# Substitutions in a minibinder against the Hypp6079 protein

Target, the Hypp6079 protein: MSKRLHRHADCLRVLSKANPKLRKAILSSVPNDLLKSICDCSHNVLSGNIRLTPGQKRGLSRHKNTLRQLSNKKIPLSRKRRTLIQKGGFLSLLLSPIISAITSLFGGRK

Starting minibinder: SAEEAFYRAAAELGKIIRLAIDPDEEGLVAAVDRILEAVRKGAGLEEIIEAYRELYRKYSGLFSKGLKELFHIYMRKLERLLEEARAQ

All structures and binding outcomes here are computed predictions, and none has been measured in an experiment.

## K15E

What happens when Lys15, in the binder's first helix, becomes glutamate?

Predicted binding stays about the same, so the starting design remains the parent, the best design so far on which the next variant is built. Both side chains only graze target Leu22, which may be why reversing the charge matters little. Binder Ile73 loses its contact with target Pro31 at no evident cost.

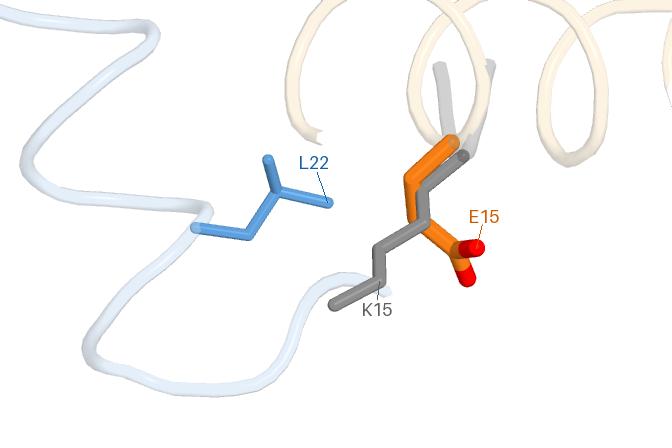
K15E beside target Leu22, with the old side chain in gray, the new one in orange and the target in blue. These views use one predicted model apiece and draw its polar contacts as dashes; only those that persist from model to model count as bonds in the text.

## P23L/E69K/Y74F

How does the binder fare with leucine at loop position 23, plus lysine at 69 and phenylalanine at 74 in helix 4?

It is predicted to bind more weakly, and the parent stays. The original residues make only glancing contacts: Pro23 with target Arg109, Glu69 with target His8 and Pro31, and Tyr74 with target Ala25, Ile26 and Ser29. The variant cannot be placed reliably on the target, and no single substitution can be blamed.

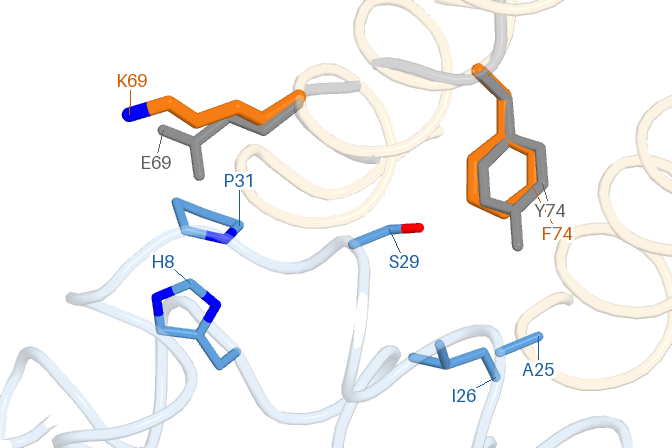
E69K and Y74F laid onto the parent's pose, with target His8, Ala25, Ile26, Ser29 and Pro31.

## I73V

Does shortening Ile73 in helix 4 to valine make a difference?

The calculation finds little to choose between them, and isoleucine is retained. Where isoleucine rests against target Pro31, valine meets Ser29, so one contact may simply replace another. Binder Glu69 also ends up near the similarly charged target Asp33.

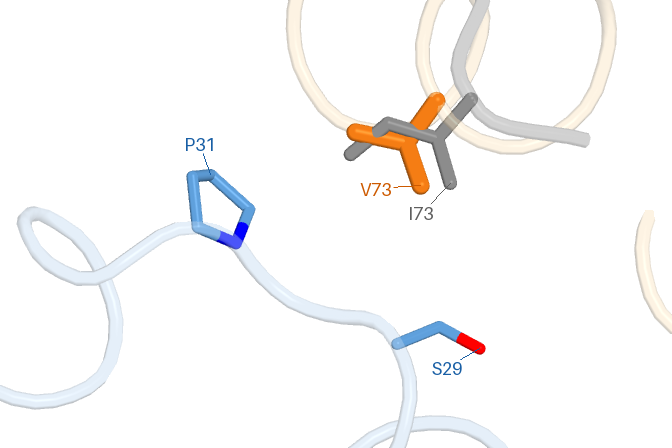
I73V with target Ser29 and Pro31.

## E12N/H72N/Y74F

What follows from placing asparagine at binder positions 12 and 72 and phenylalanine at 74?

The variant comes out roughly level in the prediction and is not kept. Asn12 lies against target Leu22 and Ala25 as glutamate does, and position 72 has no lasting contact either way. Phe74 sits more snugly than tyrosine against target Ile26 and Ser29.

Elsewhere, gains and losses may cancel. Binder Lys15 settles against target Leu22, and binder Glu69 and Leu70 against target Cys11. However, binder Leu19 leaves target Val14, and binder Ser64 loses its hydrogen bond to target Asp10.

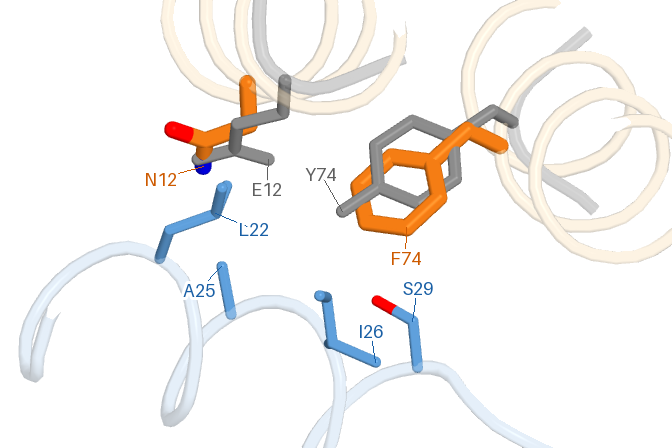
Y74F and E12N with target Leu22, Ala25, Ile26 and Ser29.

## A20Y

What does a tyrosine do in place of Ala20 in helix 1?

The modelled interaction gets weaker, so alanine stays. Its methyl group lies just within reach of target Arg13, Val14 and Arg109, whereas the tyrosine variant has no dependable bound arrangement. An aromatic ring may be too bulky for this spot.

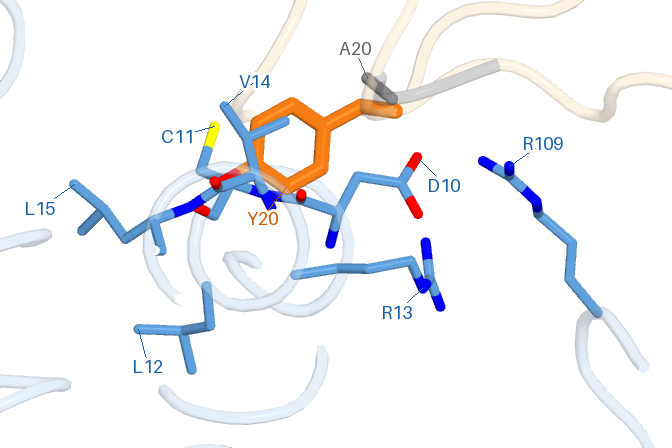
A20Y laid onto the parent's pose, with target Asp10 through Leu15 and Arg109.

## A11K/S60G/L67I

How do lysine at 11 in helix 1, glycine at 60 in helix 3 and isoleucine at 67 in helix 4 perform together?

This variant is predicted to bind more tightly and becomes the parent. Positions 11 and 60 have no persistent target contact before or after. Leu67 only brushes target Cys11, while Ile67 fits against both Asp10 and Cys11. Binder Ile73 gives up its contact with target Pro31.

Isoleucine branches closer to the backbone than leucine, which may suit this part of the target helix, although the three substitutions are not tested separately.

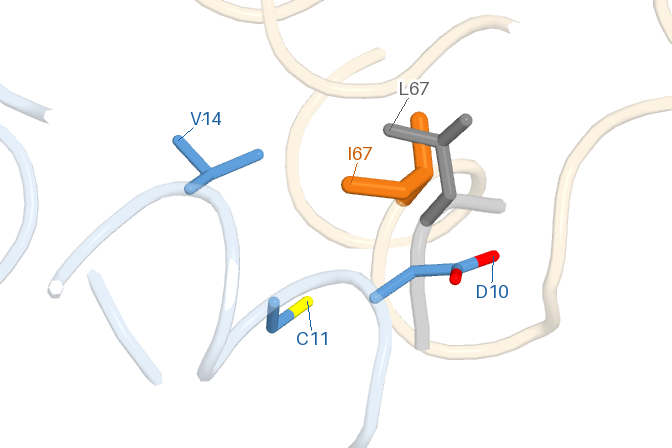
L67I with target Asp10, Cys11 and Val14.

## E12K

What is the effect of reversing the charge at position 12 in helix 1?

The variant falls far behind in the prediction and is dropped. Glu12 lies against target Leu22 and Ala25, but with lysine no convincing complex emerges. A long, positive side chain may be repelled by the nearby target Lys21, though this is only an inference.

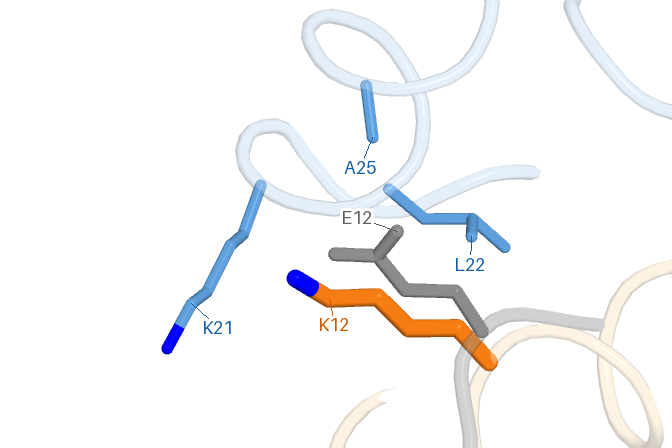
E12K with target Lys21, Leu22 and Ala25.

## Y74F

What if binder Tyr74 becomes phenylalanine with no accompanying substitution?

The calculation favors it, and Phe74 joins the parent. Tyrosine skims target Ala25, Ile26 and Ser29, and phenylalanine skims just Ala25 and Ser29, so the contacts do not explain the gain. Possibly a ring without a hydroxyl is easier to shield from water beside this largely nonpolar patch. The same substitution showed no net benefit in the earlier combinations, which had a different parent.

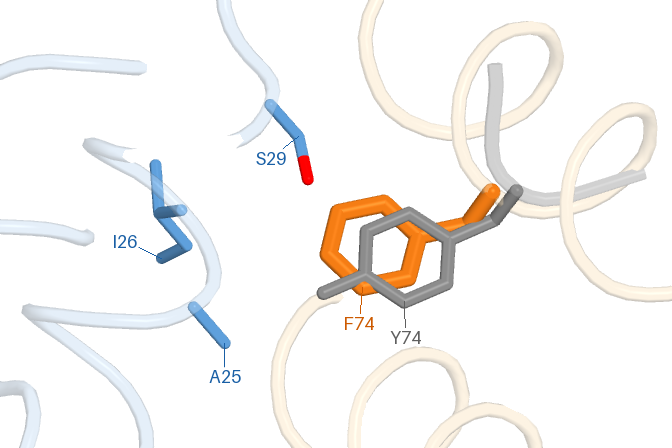
Y74F with target Ala25, Ile26 and Ser29.

## E12N

How does asparagine alone compare with glutamate at binder position 12?

The modelled interaction gets stronger, and this variant is the new parent. Asn12 keeps the contact with target Leu22 and lets go of Ala25, while binder Phe74 now presses against target Ser29. A shorter, neutral side chain may let helices 1 and 4 seat themselves better.

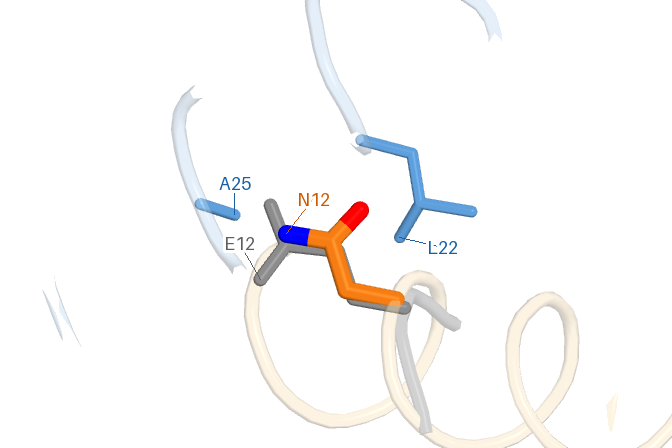
E12N with target Leu22 and Ala25.

## L19Q

What comes of exchanging Leu19 in helix 1 for the polar glutamine?

The variant is predicted to bind far more weakly, so leucine stays. Leu19 nestles among target Val14, Lys17 and Ala18. With glutamine the binder shifts, and Gln19 lies against target Lys21 and Leu22, hydrogen bonding to the latter's backbone.

Binder Glu69 and Leu70 find new contacts, but Asn12 parts from target Leu22, and Ser64 and Ile67 both lose their hold on target Asp10. A nonpolar side chain at 19 appears to anchor the whole arrangement.

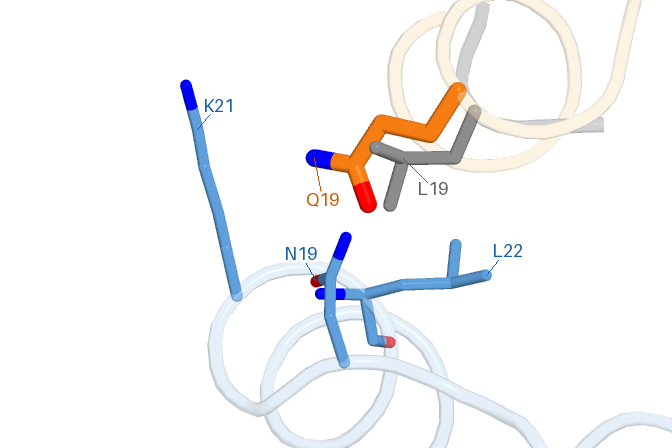
L19Q with the parent laid onto the new pose, showing target Asn19, Lys21 and Leu22.

## E4P/K15E/I67L

Where does the binder stand with proline at 4, glutamate at 15 and leucine restored at 67?

It comes out far behind in the prediction and is set aside. Position 4 makes no stable target contact, though proline can disturb a helix. In this parent Lys15 leans on target Leu22 and Ile67 on target Asp10, whereas Glu15 has no steady partner and Leu67 merely grazes target Val14.

Binder Asn12 also loses target Leu22, Leu19 loses target Val14, and Ser64 loses its hydrogen bond to target Asp10. New contacts with target His8 and Pro31 evidently do not compensate. Each substitution's share of the loss is unknown.

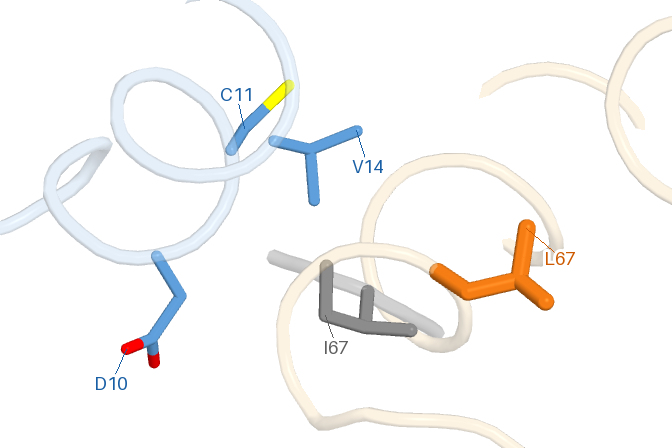
I67L with target Asp10, Cys11 and Val14.

## G66L

What happens when Gly66 in helix 4 gains a leucine side chain?

Predicted binding becomes much weaker, and glycine is kept. Gly66 lightly touches target Cys11, and the leucine variant finds no well-defined position on the target. The helix probably passes too close here to leave room for a large side chain.

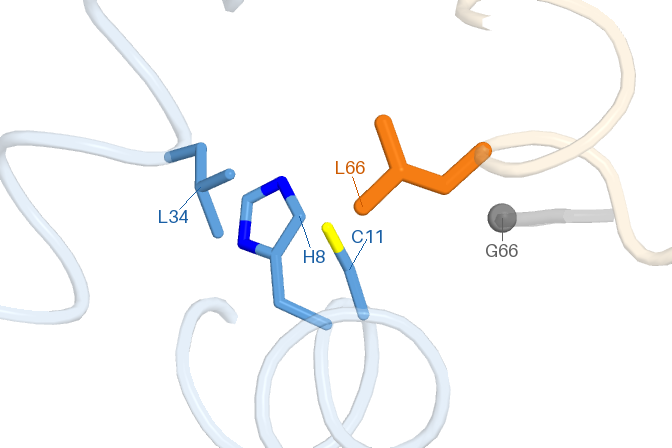
G66L with target His8, Cys11 and Leu34.

## L19V/G66W/I67V

How does tryptophan at binder position 66 fare alongside valines at 19 and 67?

The calculation strongly disfavors the combination, leaving the parent unchanged. No trustworthy complex is modelled. The shorter valines may fail to reproduce the contacts of Leu19 with target Val14, Lys17 and Ala18, and of Ile67 with target Asp10. Tryptophan may also crowd target Cys11, in keeping with G66L, but these effects cannot be separated.

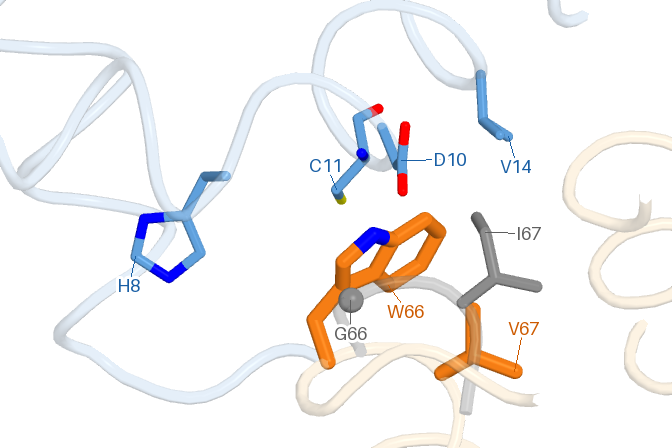
G66W and I67V with target His8, Asp10, Cys11 and Val14.

## I67L/I73M/F74V

What results from swapping three nonpolar residues of helix 4 for leucine, methionine and valine?

The modelled interaction gets far weaker, and the variant is discarded. In the parent, Ile67 meets target Asp10, while Ile73 and Phe74 rest against target Ser29. The variant's placement is too uncertain to assign contacts. Since all three positions remain nonpolar, shape and size seem to matter in at least one of them.

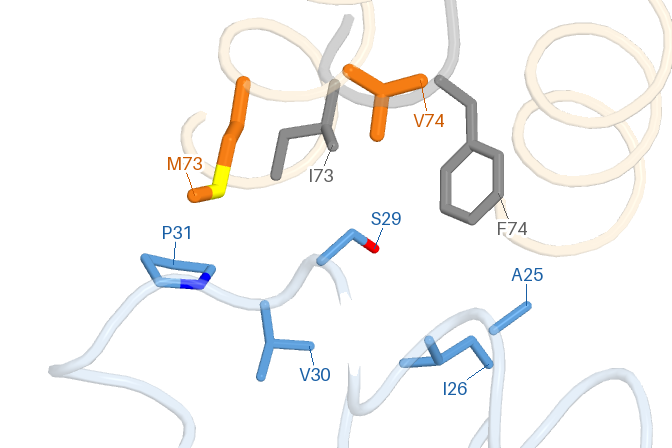
I73M and F74V with target Ala25, Ile26, Ser29, Val30 and Pro31.

## N12L/I16V/F74V

What about leucine at binder position 12 with valines at 16 and 74?

This variant is expected to bind much more weakly, so the parent stands. Asn12 contacts target Leu22, Ile16 spans target Leu22 and Ile26, and Phe74 meets target Ser29, but their replacements yield no reliable binding geometry. The smaller valines may leave gaps. F74V also appears in the preceding variant, which makes it a suspect without isolating it.

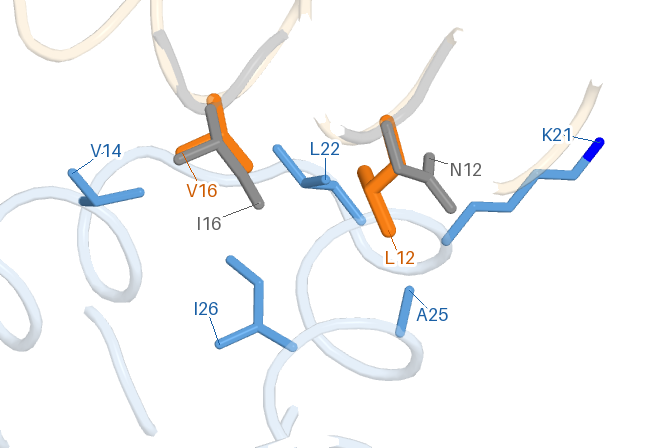
I16V and N12L laid onto the parent's pose, with target Val14, Lys21, Leu22, Ala25 and Ile26.

## R8E

Does turning Arg8 in helix 1 into glutamate alter the prediction?

Computed binding is essentially unchanged, and arginine remains. Arg8 has no consistent target contact, whereas Glu8 forms a salt bridge with target Lys21. That lysine also comes close to binder Lys11, so repulsion may offset the attraction. Salt bridges exposed to water often contribute little in any case.

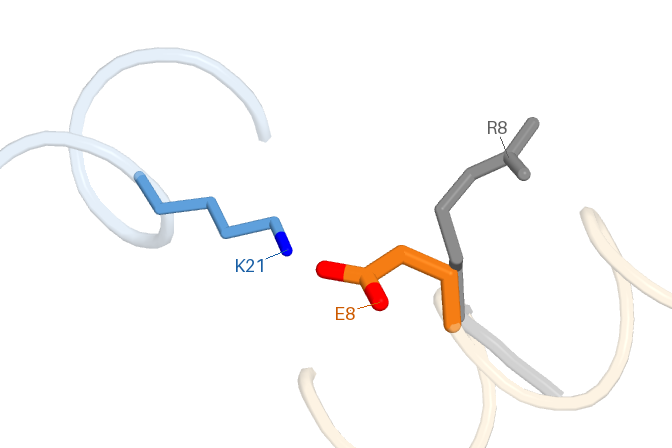
R8E with target Lys21.

## A20W

How does the binder respond to tryptophan in place of Ala20?

It comes out behind in the prediction, and alanine is retained. Ala20 just reaches target Val14, while Trp20 lies against target Asp10. The added contact does not itself explain the loss, but together with A20Y the result suggests that large aromatic residues fit poorly here.

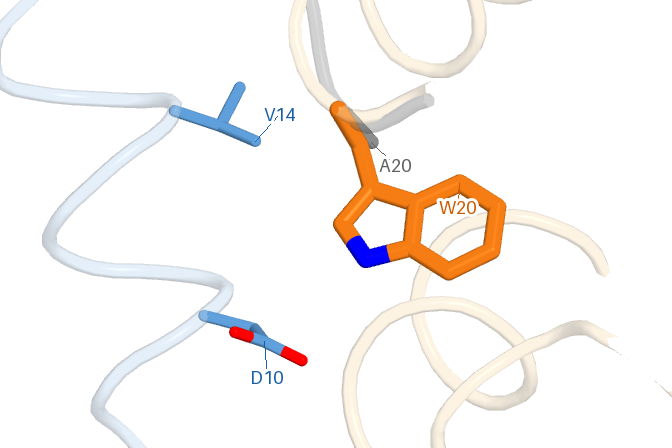
A20W with target Asp10 and Val14.

## What this target wants from a binder

The best design overall carries A11K/E12N/S60G/L67I/Y74F. It is predicted to bind far more tightly than the starting design, and its interface is modelled with confidence.

Final sequence: SAEEAFYRAAKNLGKIIRLAIDPDEEGLVAAVDRILEAVRKGAGLEEIIEAYRELYRKYGGLFSKGIKELFHIFMRKLERLLEEARAQ

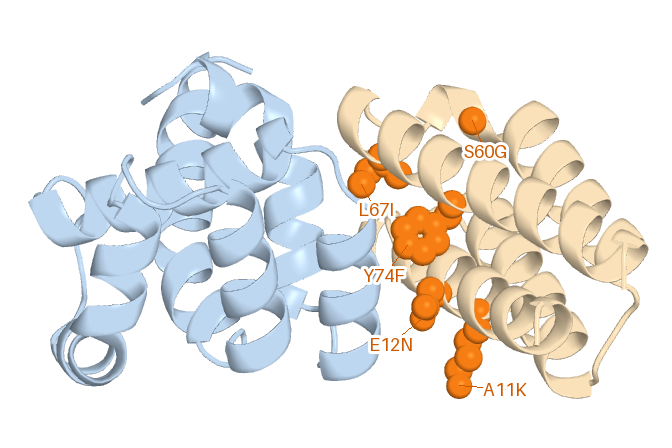
The final complex, with the target in pale blue, the binder in pale orange and the side chains that differ from the start as orange spheres.

On binder helix 1, the predictions favor nonpolar side chains at the center of the contact: Leu19 against target Val14, Lys17 and Ala18, and Ile16 against target Leu22 and Ile26. Binder Lys15 and Asn12 also meet Leu22, and at position 12 the short, neutral asparagine is preferred to glutamate or lysine.

Around helix 4, the favored design holds target Asp10 with a hydrogen bond from the loop residue Ser64 and with the branched Ile67, while Leu70 covers target Cys11. Binder Ile73 and Phe74 lie against target Ser29, to which binder Lys77 hydrogen bonds. Valine is tolerated at 73 in the starting design, and phenylalanine is preferred to tyrosine at 74.

The predictions favor keeping binder Ala20 and Gly66 small. They disfavor bulky residues at either position, glutamine at 19, lysine at 12, and the tested combinations that shrink or reshape several nonpolar contact residues at once.